Engineer: The target is a DUF503 domain-containing protein from bacteria, and the binder is an 86-residue minibinder.

Target sequence: MFIYCLEIHLALPCFSLKEKRGIVKSITGRARNRFNVSCAEVARQDNPRVAVLGFVTISPDKGLARTALERVEDWIYEEWPDVEITGEDISLV

Starting binder sequence: MSEEEERREELERRIRKLQKLMDAFFRLLEEFQDVDEEEEEEIEEKLSETKDELVEQLGEVSPELAPALISLFSKFIERVLKVKKR

Modelled complex:
Amino acid sequence: MFIYCLEIHLALPCFSLKEKRGIVKSITGRARNRFNVSCAEVARQDNPRVAVLGFVTISPDKGLARTALERVEDWIYEEWPDVEITGEDISLV
Amino acid sequence: MSEEEERREELERRIRKLQKLMDAFFRLLEEFQDVDEEEEEEIEEKLSETKDELVEQLGEVSPELAPALISLFSKFIERVLKVKKR
């Protein structure tokens, strides 16, 4: 059994927390439906210009677990072109 | 069914339970930002209870992962609480 965690840092085109909350909840909500992940915003919730999102997956297969998180990162890049990925870390827990 | 099939099904069942608890934990982290001060204490309690249950269930399958998972969850809880209390 393997647990992988993606921590991803985003720069957002937002000027208000209301606007940011909409984007973040759209990302996390859609990710839960599309991938086998558990996720939320895990830091910087009081800054409308940035988001730090955490994604965790549990799998009997190490390669599938890591690949699922790489797909989440690619999916964010593709689906939200106005959001910039400024940092990312995929680690085995 | 064979012993190998039985063991695989047990692992899958354990993983599904861990996944449900993991999802509950992260949803509580997200909910914490949206609730009033009156509800904050209740959500904090649920976060702690869910974390404890996750660690317990993980200990039955992969006890070697428990310290790292505890560290990860404590980090996320601490960050989220610090933001909300500002």
């Amino acid at each position: 059994m393997f647990i992988y965690c993606l921590e991803i840092h985003l720069a957002l085109p937002c000027f208000s927390l209301k606007e940011k909350r909409g984007i973040v909840k759209s990302i996390t909500g859609r990710a839960r439906n599309r991938f086998n992940v558990s996720c939320a915003e895990v830091a910087r919730q009081d800054n409308p210009r940035v988001a730090v999102l955490g994604f965790v997956t549990i799998s009997p297969d190490k390669g599938l677990a890591r690949t699922a998180l790489e797909r989440v990162e690619d999916w964010i890049y593709e689906e939200w072109p106005d959001v910039e990925i400024t940092g990312e870390d995929i680690s085995l827990v | 069914m064979s012993e190998e099939e039985e063991r695989r099904e047990e692992l899958e069942r354990r993983i599904r339970k861990l996944q449900k608890l993991m999802d509950a934990f992260f949803r509580l982290l997200e909910e914490f930002q949206d609730v009033d001060e009156e509800e904050e204490e209740e959500i904090e309690e649920k976060l702690s209870e869910t974390k404890d249950e996750l660690v317990e269930q993980l200990g039955e399958v992969s006890p070697e992962l428990a310290p790292a998972l505890i560290s990860l969850f404590s980090k996320f809880i601490e960050r989220v609480l610090k933001v909300k209390k500002r």

Analyst: Every structure and every binding effect discussed here comes from a model's prediction, not from an experiment.

Engineer: The first step makes L18S/F26V/L69A, with 18 and 26 on the binder's helix 1 and 69 on helix 3. How is it predicted to compare with the starting design in binding?

Analyst: It is predicted to bind far worse, so the starting design remains the current lead. Leu18 packs on the target's Met1, while Ser18 barely grazes Met1 and Ile58. Phe26 covers the target's Ser38, Cys39, Ala40 and Val56; Val26 keeps only the first two. Ala69 loses Leu69's contact with Val93. Lost greasy surface is the likely reason, though the three shares can't be separated.

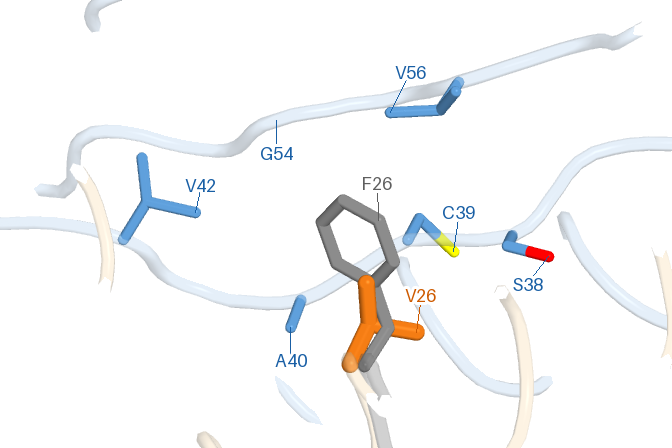
F26V, with the old side chain in gray, the new one in orange and the target's Ser38, Cys39, Ala40, Val42, Gly54 and Val56 in blue. Dashes in these pictures mark polar contacts in a single prediction; the text goes by what most predictions agree on, which may be fewer bonds.

Engineer: Next is I15Q/F76V/R79F, one change on helix 1 and two on helix 3. Does it affect the predicted binding?

Analyst: It seems to: binding weakens by a large margin in the prediction, and the lead stays. Gln15 still lies against the target's Met1, Ile58 and Pro60 and adds a hydrogen bond to the backbone of Ile58. Val76 only brushes Val42, where Phe76 packs firmly. Phe79 touches Val42 and Ala43 but gives up Arg79's salt bridge with the target's Glu7, a loss that probably hurts.

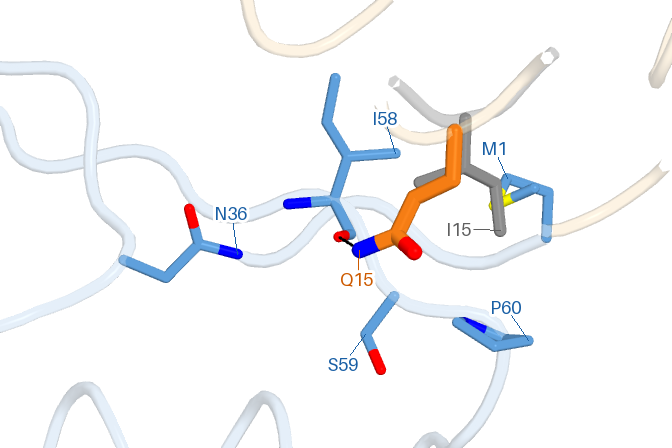
I15Q beside the target's Met1, Asn36, Ile58, Ser59 and Pro60.

Engineer: Now I15V/L18V/E30I, all on helix 1. Does this strengthen the predicted binding?

Analyst: Yes, the prediction is stronger binding, and these three changes carry forward as the current lead. Val15 keeps the target's Met1 and Ile58 but leaves Pro60. Val18 moves from Met1 to Ile58. Glu30 has a hydrogen bond to Thr28 and a salt bridge with Arg32; Ile30 trades both for packing on Ala40. A greasy side chain plausibly suits that alanine, but nothing here isolates which change helps.

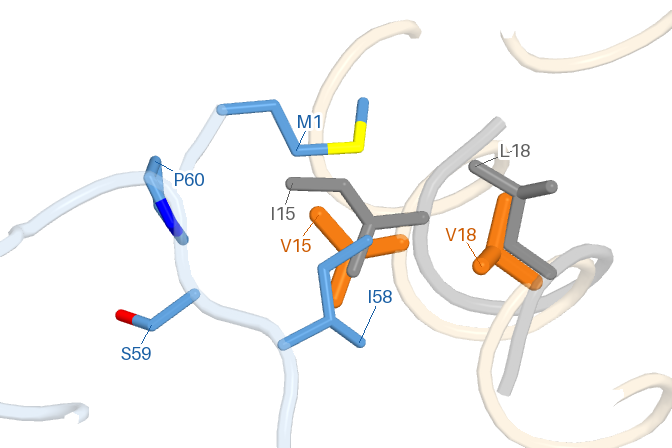
I15V and L18V beside the target's Met1, Ile58, Ser59 and Pro60.

Engineer: On that lead, D23L/L65E/A68K changes helix 1 once and helix 3 twice. Does it bring about stronger predicted binding?

Analyst: No, predicted binding weakens greatly, and the lead is unchanged. Asp23 hydrogen-bonds to the target's Ser38 through both its side chain and its backbone; Leu23 barely meets that serine. Leu65 packs on Ile3 and Val93, whereas Glu65 only skims Met1 and Val93. Lys68 still rests on Val93, as Ala68 does. A charge at 65, among greasy target residues, is a likely part of the problem.

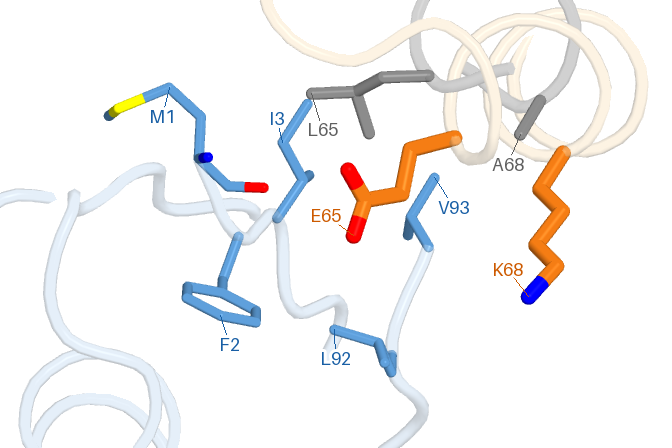
L65E and A68K beside the target's Met1, Phe2, Ile3, Leu92 and Val93.

Engineer: F76M/R79F/V83Y comes next, all on helix 3. Is predicted binding tightened or loosened?

Analyst: Loosened, and heavily, by the look of the prediction; the lead holds. In the lead, Phe76 packs on the target's Val42, Arg79 pairs with Glu7 and lies on Ala43, and Val83 sits against Asp46. With the changes, the model can't place the binder reliably, so there are no new contacts to read. Phe79 has no charge to offer Glu7, which may contribute.

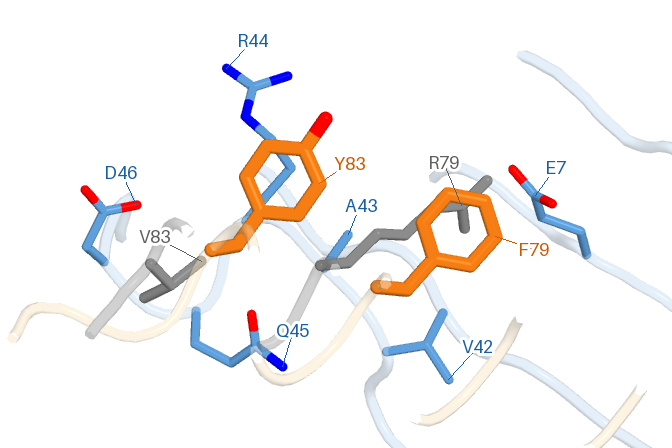
R79F and V83Y beside the target's Glu7, Val42, Ala43, Arg44, Gln45 and Asp46.

Engineer: Then V18A/L69I/R86E, on helix 1, helix 3 and the loop at the binder's end. How does it compare with the lead in predicted binding?

Analyst: It is predicted to bind worse, and the lead stays. Ala18 still packs on the target's Ile58. Ile69 keeps Ile3 but loses Val93. Arg86 forms a salt bridge with Asp46, while Glu86 puts a second negative charge near it. That repulsion is a likely contributor, alongside the thinner contact at 69.

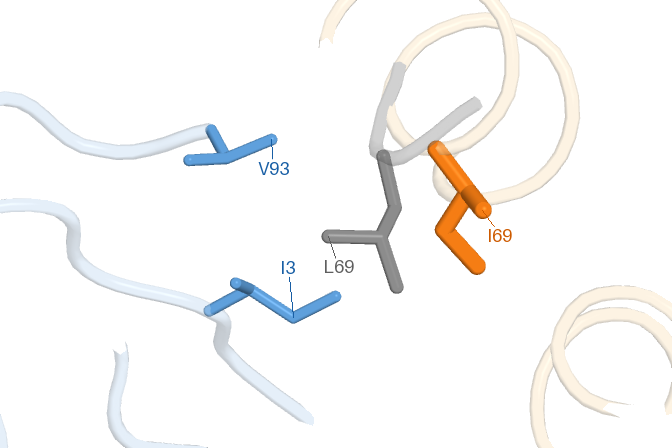
L69I beside the target's Ile3 and Val93.

Engineer: What about Q19I/F26L/L69W, with two changes on helix 1 and one on helix 3? Does it affect the predicted binding?

Analyst: It appears to: the model expects much weaker binding, and the lead is kept. Gln19's side chain hydrogen-bonds to the target's Asn36 and Ser38 and packs on Ile58, and its backbone also bonds to Ser38. Phe26 covers Ser38, Cys39, Ala40 and Val56, and Leu69 touches Ile3 and Val93. The changed binder gets no dependable placement. Isoleucine's side chain can't hydrogen-bond, a probable handicap at 19.

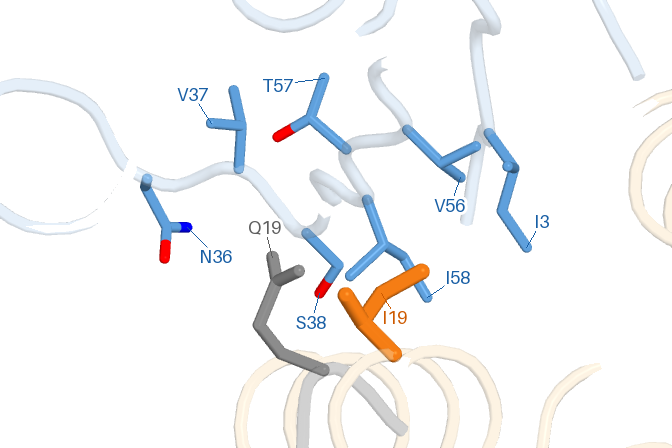
Q19I, laid onto the earlier design's pose, beside the target's Ile3, Asn36, Val37, Ser38, Val56, Thr57 and Ile58.

Engineer: The following step is D23N/F76Y/R86Y, on helix 1, helix 3 and the end loop. Does it strengthen the predicted binding?

Analyst: No, predicted binding stays about the same, so the lead isn't replaced. Asn23 keeps both hydrogen bonds to the target's Ser38, and Tyr76 still packs on Val42. Tyr86 loses the salt bridge with Asp46 and finds no steady contact. That bridge may therefore matter little, unless another change makes up for it.

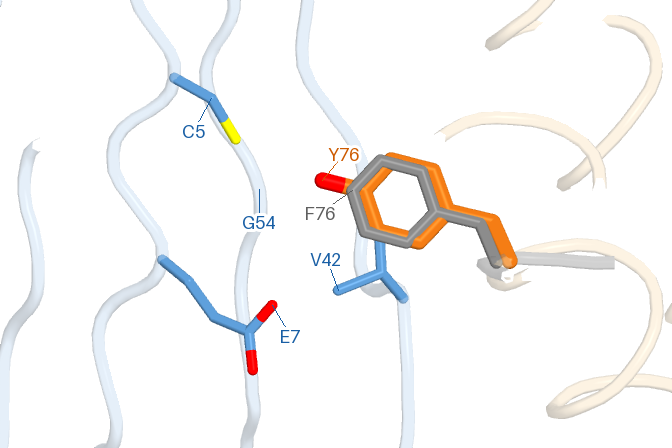
F76Y beside the target's Cys5, Glu7, Val42 and Gly54.

Engineer: L58M/V61L/R79Y puts two changes on helix 2 and one on helix 3. Does stronger predicted binding result?

Analyst: No, the prediction is a large loss, and the lead stands. Met58 packs on the target's Ile3, where Leu58 merely brushes Met1. Leu61 stays on Met1, like Val61. Tyr79 packs on Ala43 and Arg44 but lacks the charge for Arg79's salt bridge with Glu7. The binder's Lys75 picks up a bridge to Glu7 instead, so the contacts explain the drop only in part.

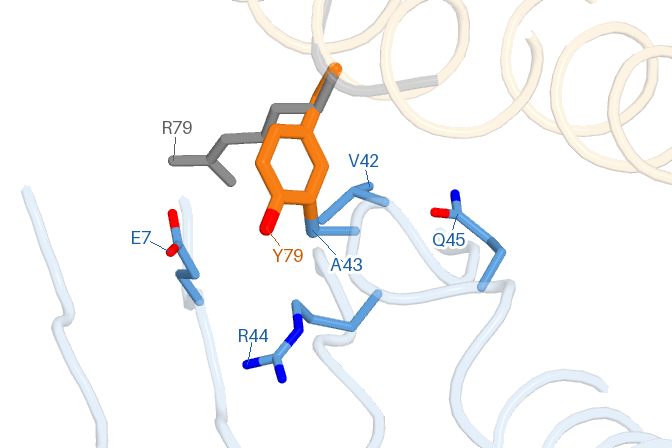
R79Y beside the target's Glu7, Val42, Ala43, Arg44 and Gln45.

Engineer: With M22S/I30M/F76Y, two changes on helix 1 and one on helix 3, is predicted binding tightened or loosened?

Analyst: Loosened, according to the model, so the lead remains. Met22 packs on the target's Val56, Thr57 and Ile58; Ser22 swaps that for a hydrogen bond to Ser38. Met30 keeps Ala40, adds Lys25 and Glu41, and gains a backbone hydrogen bond to the target's Arg21. Tyr76 keeps Val42 and hydrogen-bonds to Glu7. Since the other two sites gain contacts, the lost greasy packing at 22 is the likelier cause.

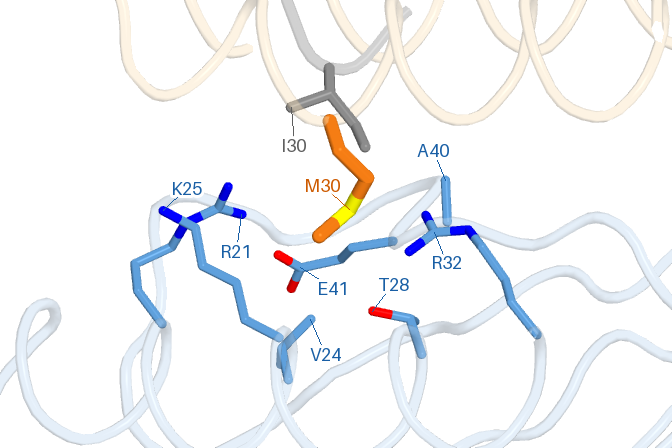
I30M beside the target's Arg21, Val24, Lys25, Thr28, Arg32, Ala40 and Glu41.

Engineer: Now E12L/F26M/K85R, two on helix 1 and one on helix 3. How does it compare with the lead in predicted binding?

Analyst: It is predicted to bind better, and all three changes carry forward into a new current lead. Leu12 just grazes the target's Pro60, where Glu12 touches nothing. Met26 holds the same four residues as Phe26: Ser38, Cys39, Ala40 and Val56. Position 85 makes no steady contact either way. Nearby, unchanged Gln19 gains hydrogen bonds to Thr57 and to the backbone of Val56, which may help. The contacts don't show which change matters.

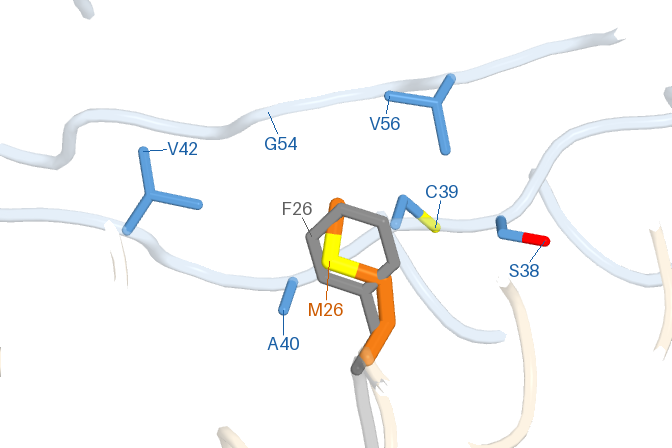
F26M beside the target's Ser38, Cys39, Ala40, Val42, Gly54 and Val56.

Engineer: From the new lead, D23H/M26I/S62F changes helix 1 twice and a loop once. Does it affect the predicted binding?

Analyst: It seems to, with binding far weaker in the prediction; the lead is unchanged. Asp23 has a salt bridge with the target's Arg32 and a backbone hydrogen bond to Ser38. Met26 covers its four residues, and Ser62 touches nothing steadily. The altered binder has no trustworthy placement. Histidine lacks the negative charge that pairs with Arg32, a possible factor.

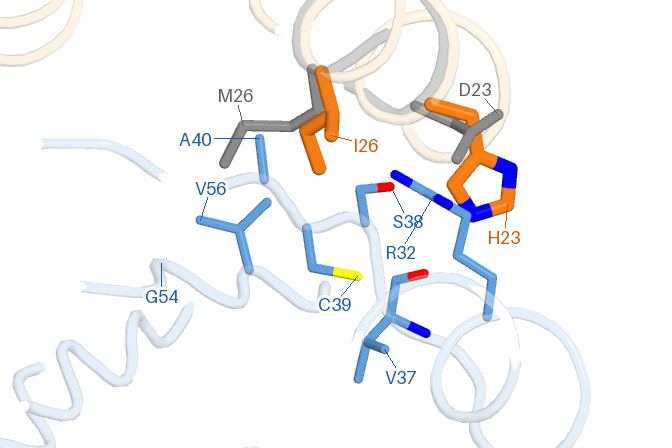
D23H and M26I, laid onto the earlier design's pose, beside the target's Arg32, Val37, Ser38, Cys39, Ala40, Gly54 and Val56.

Engineer: Q19M/L69M/F76M introduces three methionines, one on helix 1 and two on helix 3. Does that strengthen the predicted binding?

Analyst: No, predicted binding gets much weaker, and the lead stays. Gln19's side chain hydrogen-bonds to the target's Asn36, Ser38 and Thr57 and to the backbones of Val56 and Ile58; its own backbone bonds to Ser38. Met19 packs on Asn36, Val37 and Ile58 but has none of those bonds. Met69 loses Val93 and keeps Ile3, while Met76 remains on Val42. Methionine's inability to replace glutamine's hydrogen bonds is the likeliest reason.

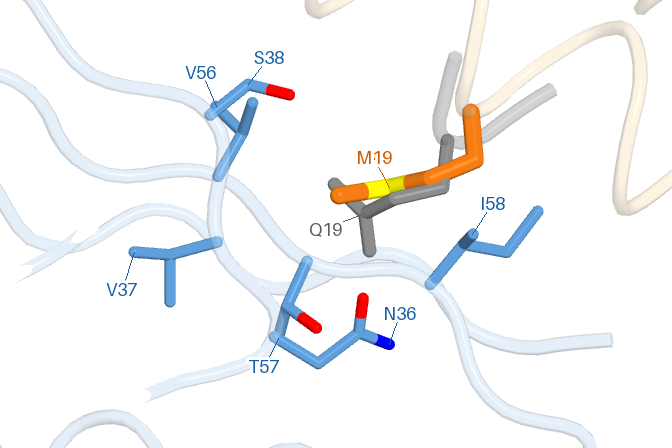
Q19M beside the target's Asn36, Val37, Ser38, Val56, Thr57 and Ile58.

Engineer: R27G/I30E/Q33V falls entirely on helix 1. Does it bring about stronger predicted binding than the lead's?

Analyst: No; predicted binding roughly matches the lead, which is kept. Arg27 sits near the target's Arg32, like charge facing like, and Gly27 removes that. Glu30 forms a salt bridge with Arg32 and still packs on Ala40. Val33 stays on Gln45, as Gln33 does. Those charge changes look favorable, yet the prediction hardly moves, and the contacts don't settle why.

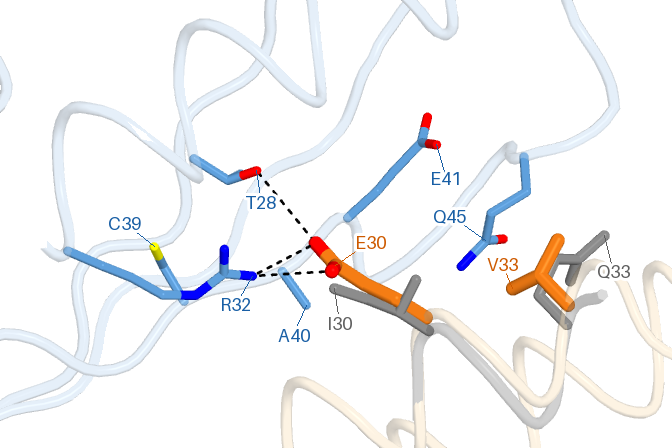
I30E and Q33V beside the target's Thr28, Arg32, Cys39, Ala40, Glu41 and Gln45.

Engineer: And Q19R/Q33V/G59A, two on helix 1 and one on helix 2: is predicted binding tightened or loosened?

Analyst: Loosened, and by a lot, in the prediction; the lead holds. The model again finds no reliable placement, leaving Gln19's hydrogen bonds and Gln33's packing on the target's Gln45 without a visible replacement. Gly59 has no steady contact to lose. Q33V also appears in the previous step without a drop, so suspicion falls more on the other two. Arginine's bulk and charge may not suit glutamine's place.

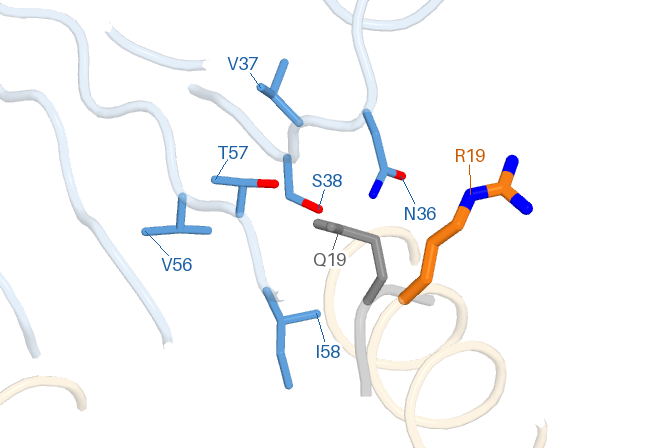
Q19R, laid onto the earlier design's pose, beside the target's Asn36, Val37, Ser38, Val56, Thr57 and Ile58.

Engineer: L12F/L58Y/F73Y adds an aromatic residue on helix 1 and one on helix 2, and exchanges one on helix 3. How does it compare in predicted binding?

Analyst: It is predicted to bind worse than the lead, which stays. Phe12 loses Leu12's faint touch on the target's Pro60. Tyr58 gains packing on Met1, Ile3 and Ile58 and a hydrogen bond to Met1's backbone. Phe73 packs on Val56, but Tyr73 barely reaches it; the more polar ring may fit less well there. The gains at 58 evidently don't rescue the whole.

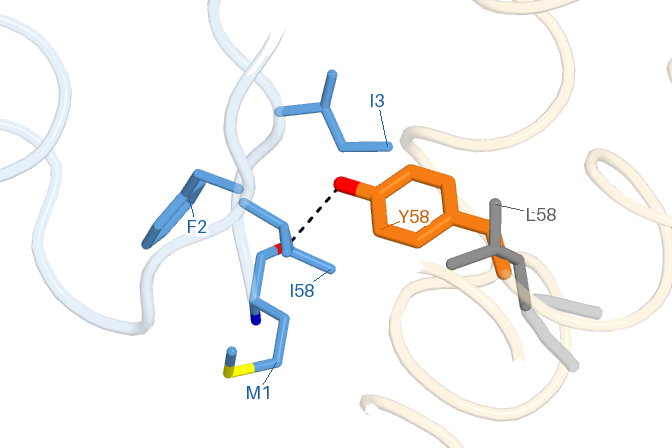
L58Y beside the target's Met1, Phe2, Ile3 and Ile58.

Engineer: What about L11I/R27A/F73A, two on helix 1 and one on helix 3? Does it affect the predicted binding?

Analyst: It seems to: the model predicts far weaker binding, and the lead is not displaced. Leu11 packs on the target's Met1 and Pro60, while Ile11 only brushes Pro60. Ala27 removes the like charge near Arg32. Ala73 loses Phe73's contact with Val56, probably because it is too small to fill the space.

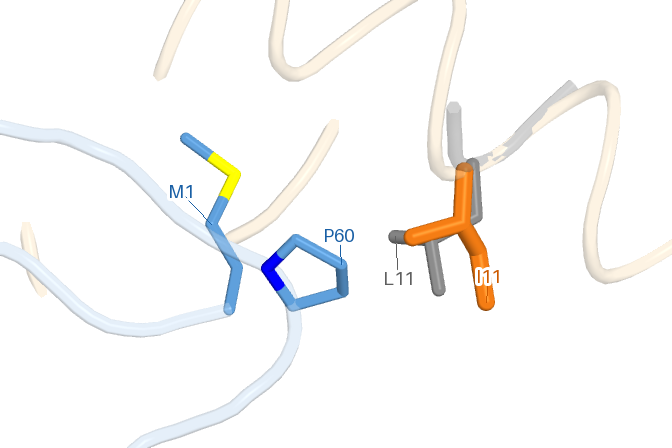
L11I beside the target's Met1 and Pro60.

Engineer: Which design finishes as the overall best?

Analyst: The one carrying I15V/L18V/E30I and E12L/F26M/K85R, predicted to bind better than the start.

Final binder sequence: MSEEEERREELLRRVRKVQKLMDAFMRLLIEFQDVDEEEEEEIEEKLSETKDELVEQLGEVSPELAPALISLFSKFIERVLKVKRR

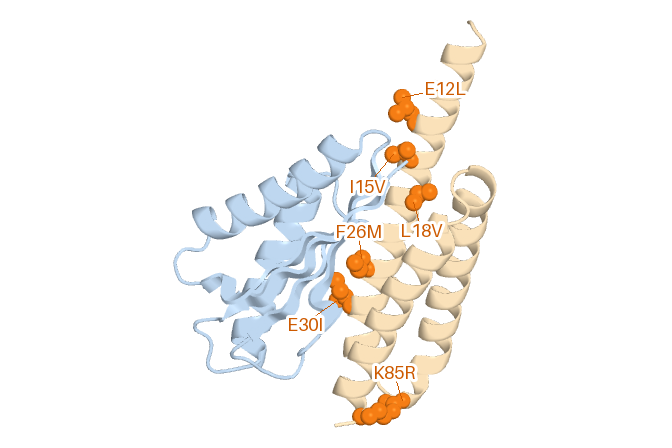
The whole final complex, with the target in pale blue, the binder in pale orange and the side chains that differ from the start as orange spheres.

Engineer: So what does this target want from a binder?

Analyst: The predictions favor a greasy helix 1 face with a few well-placed polar residues. Valine at 15 and 18 suits the target's Met1 and Ile58, and methionine at 22 suits the strand around Val56. Position 26 favors a long or large greasy side chain: Met and Phe both serve, while Val, Leu and Ile appear only in steps that lose heavily. Glutamine at 19 looks most valuable for its hydrogen bonds; Ile, Met and Arg all accompany large losses. Position 23 favors Asp, with Asn apparently tolerated. Position 30 is more forgiving, accepting Ile or Glu.

On helix 3, keep leucine at 65 and 69 against Ile3 and Val93, and phenylalanine at 73 against Val56. An aromatic residue at 76 suits Val42, though Tyr gives mixed results. Arginine at 79 answers Glu7; Phe and Tyr there appear only in large losses. At 86, avoid a negative charge near Asp46.

Nearly all of this comes from changes made together, so treat each position's role as a lead to test alone, not a settled rule.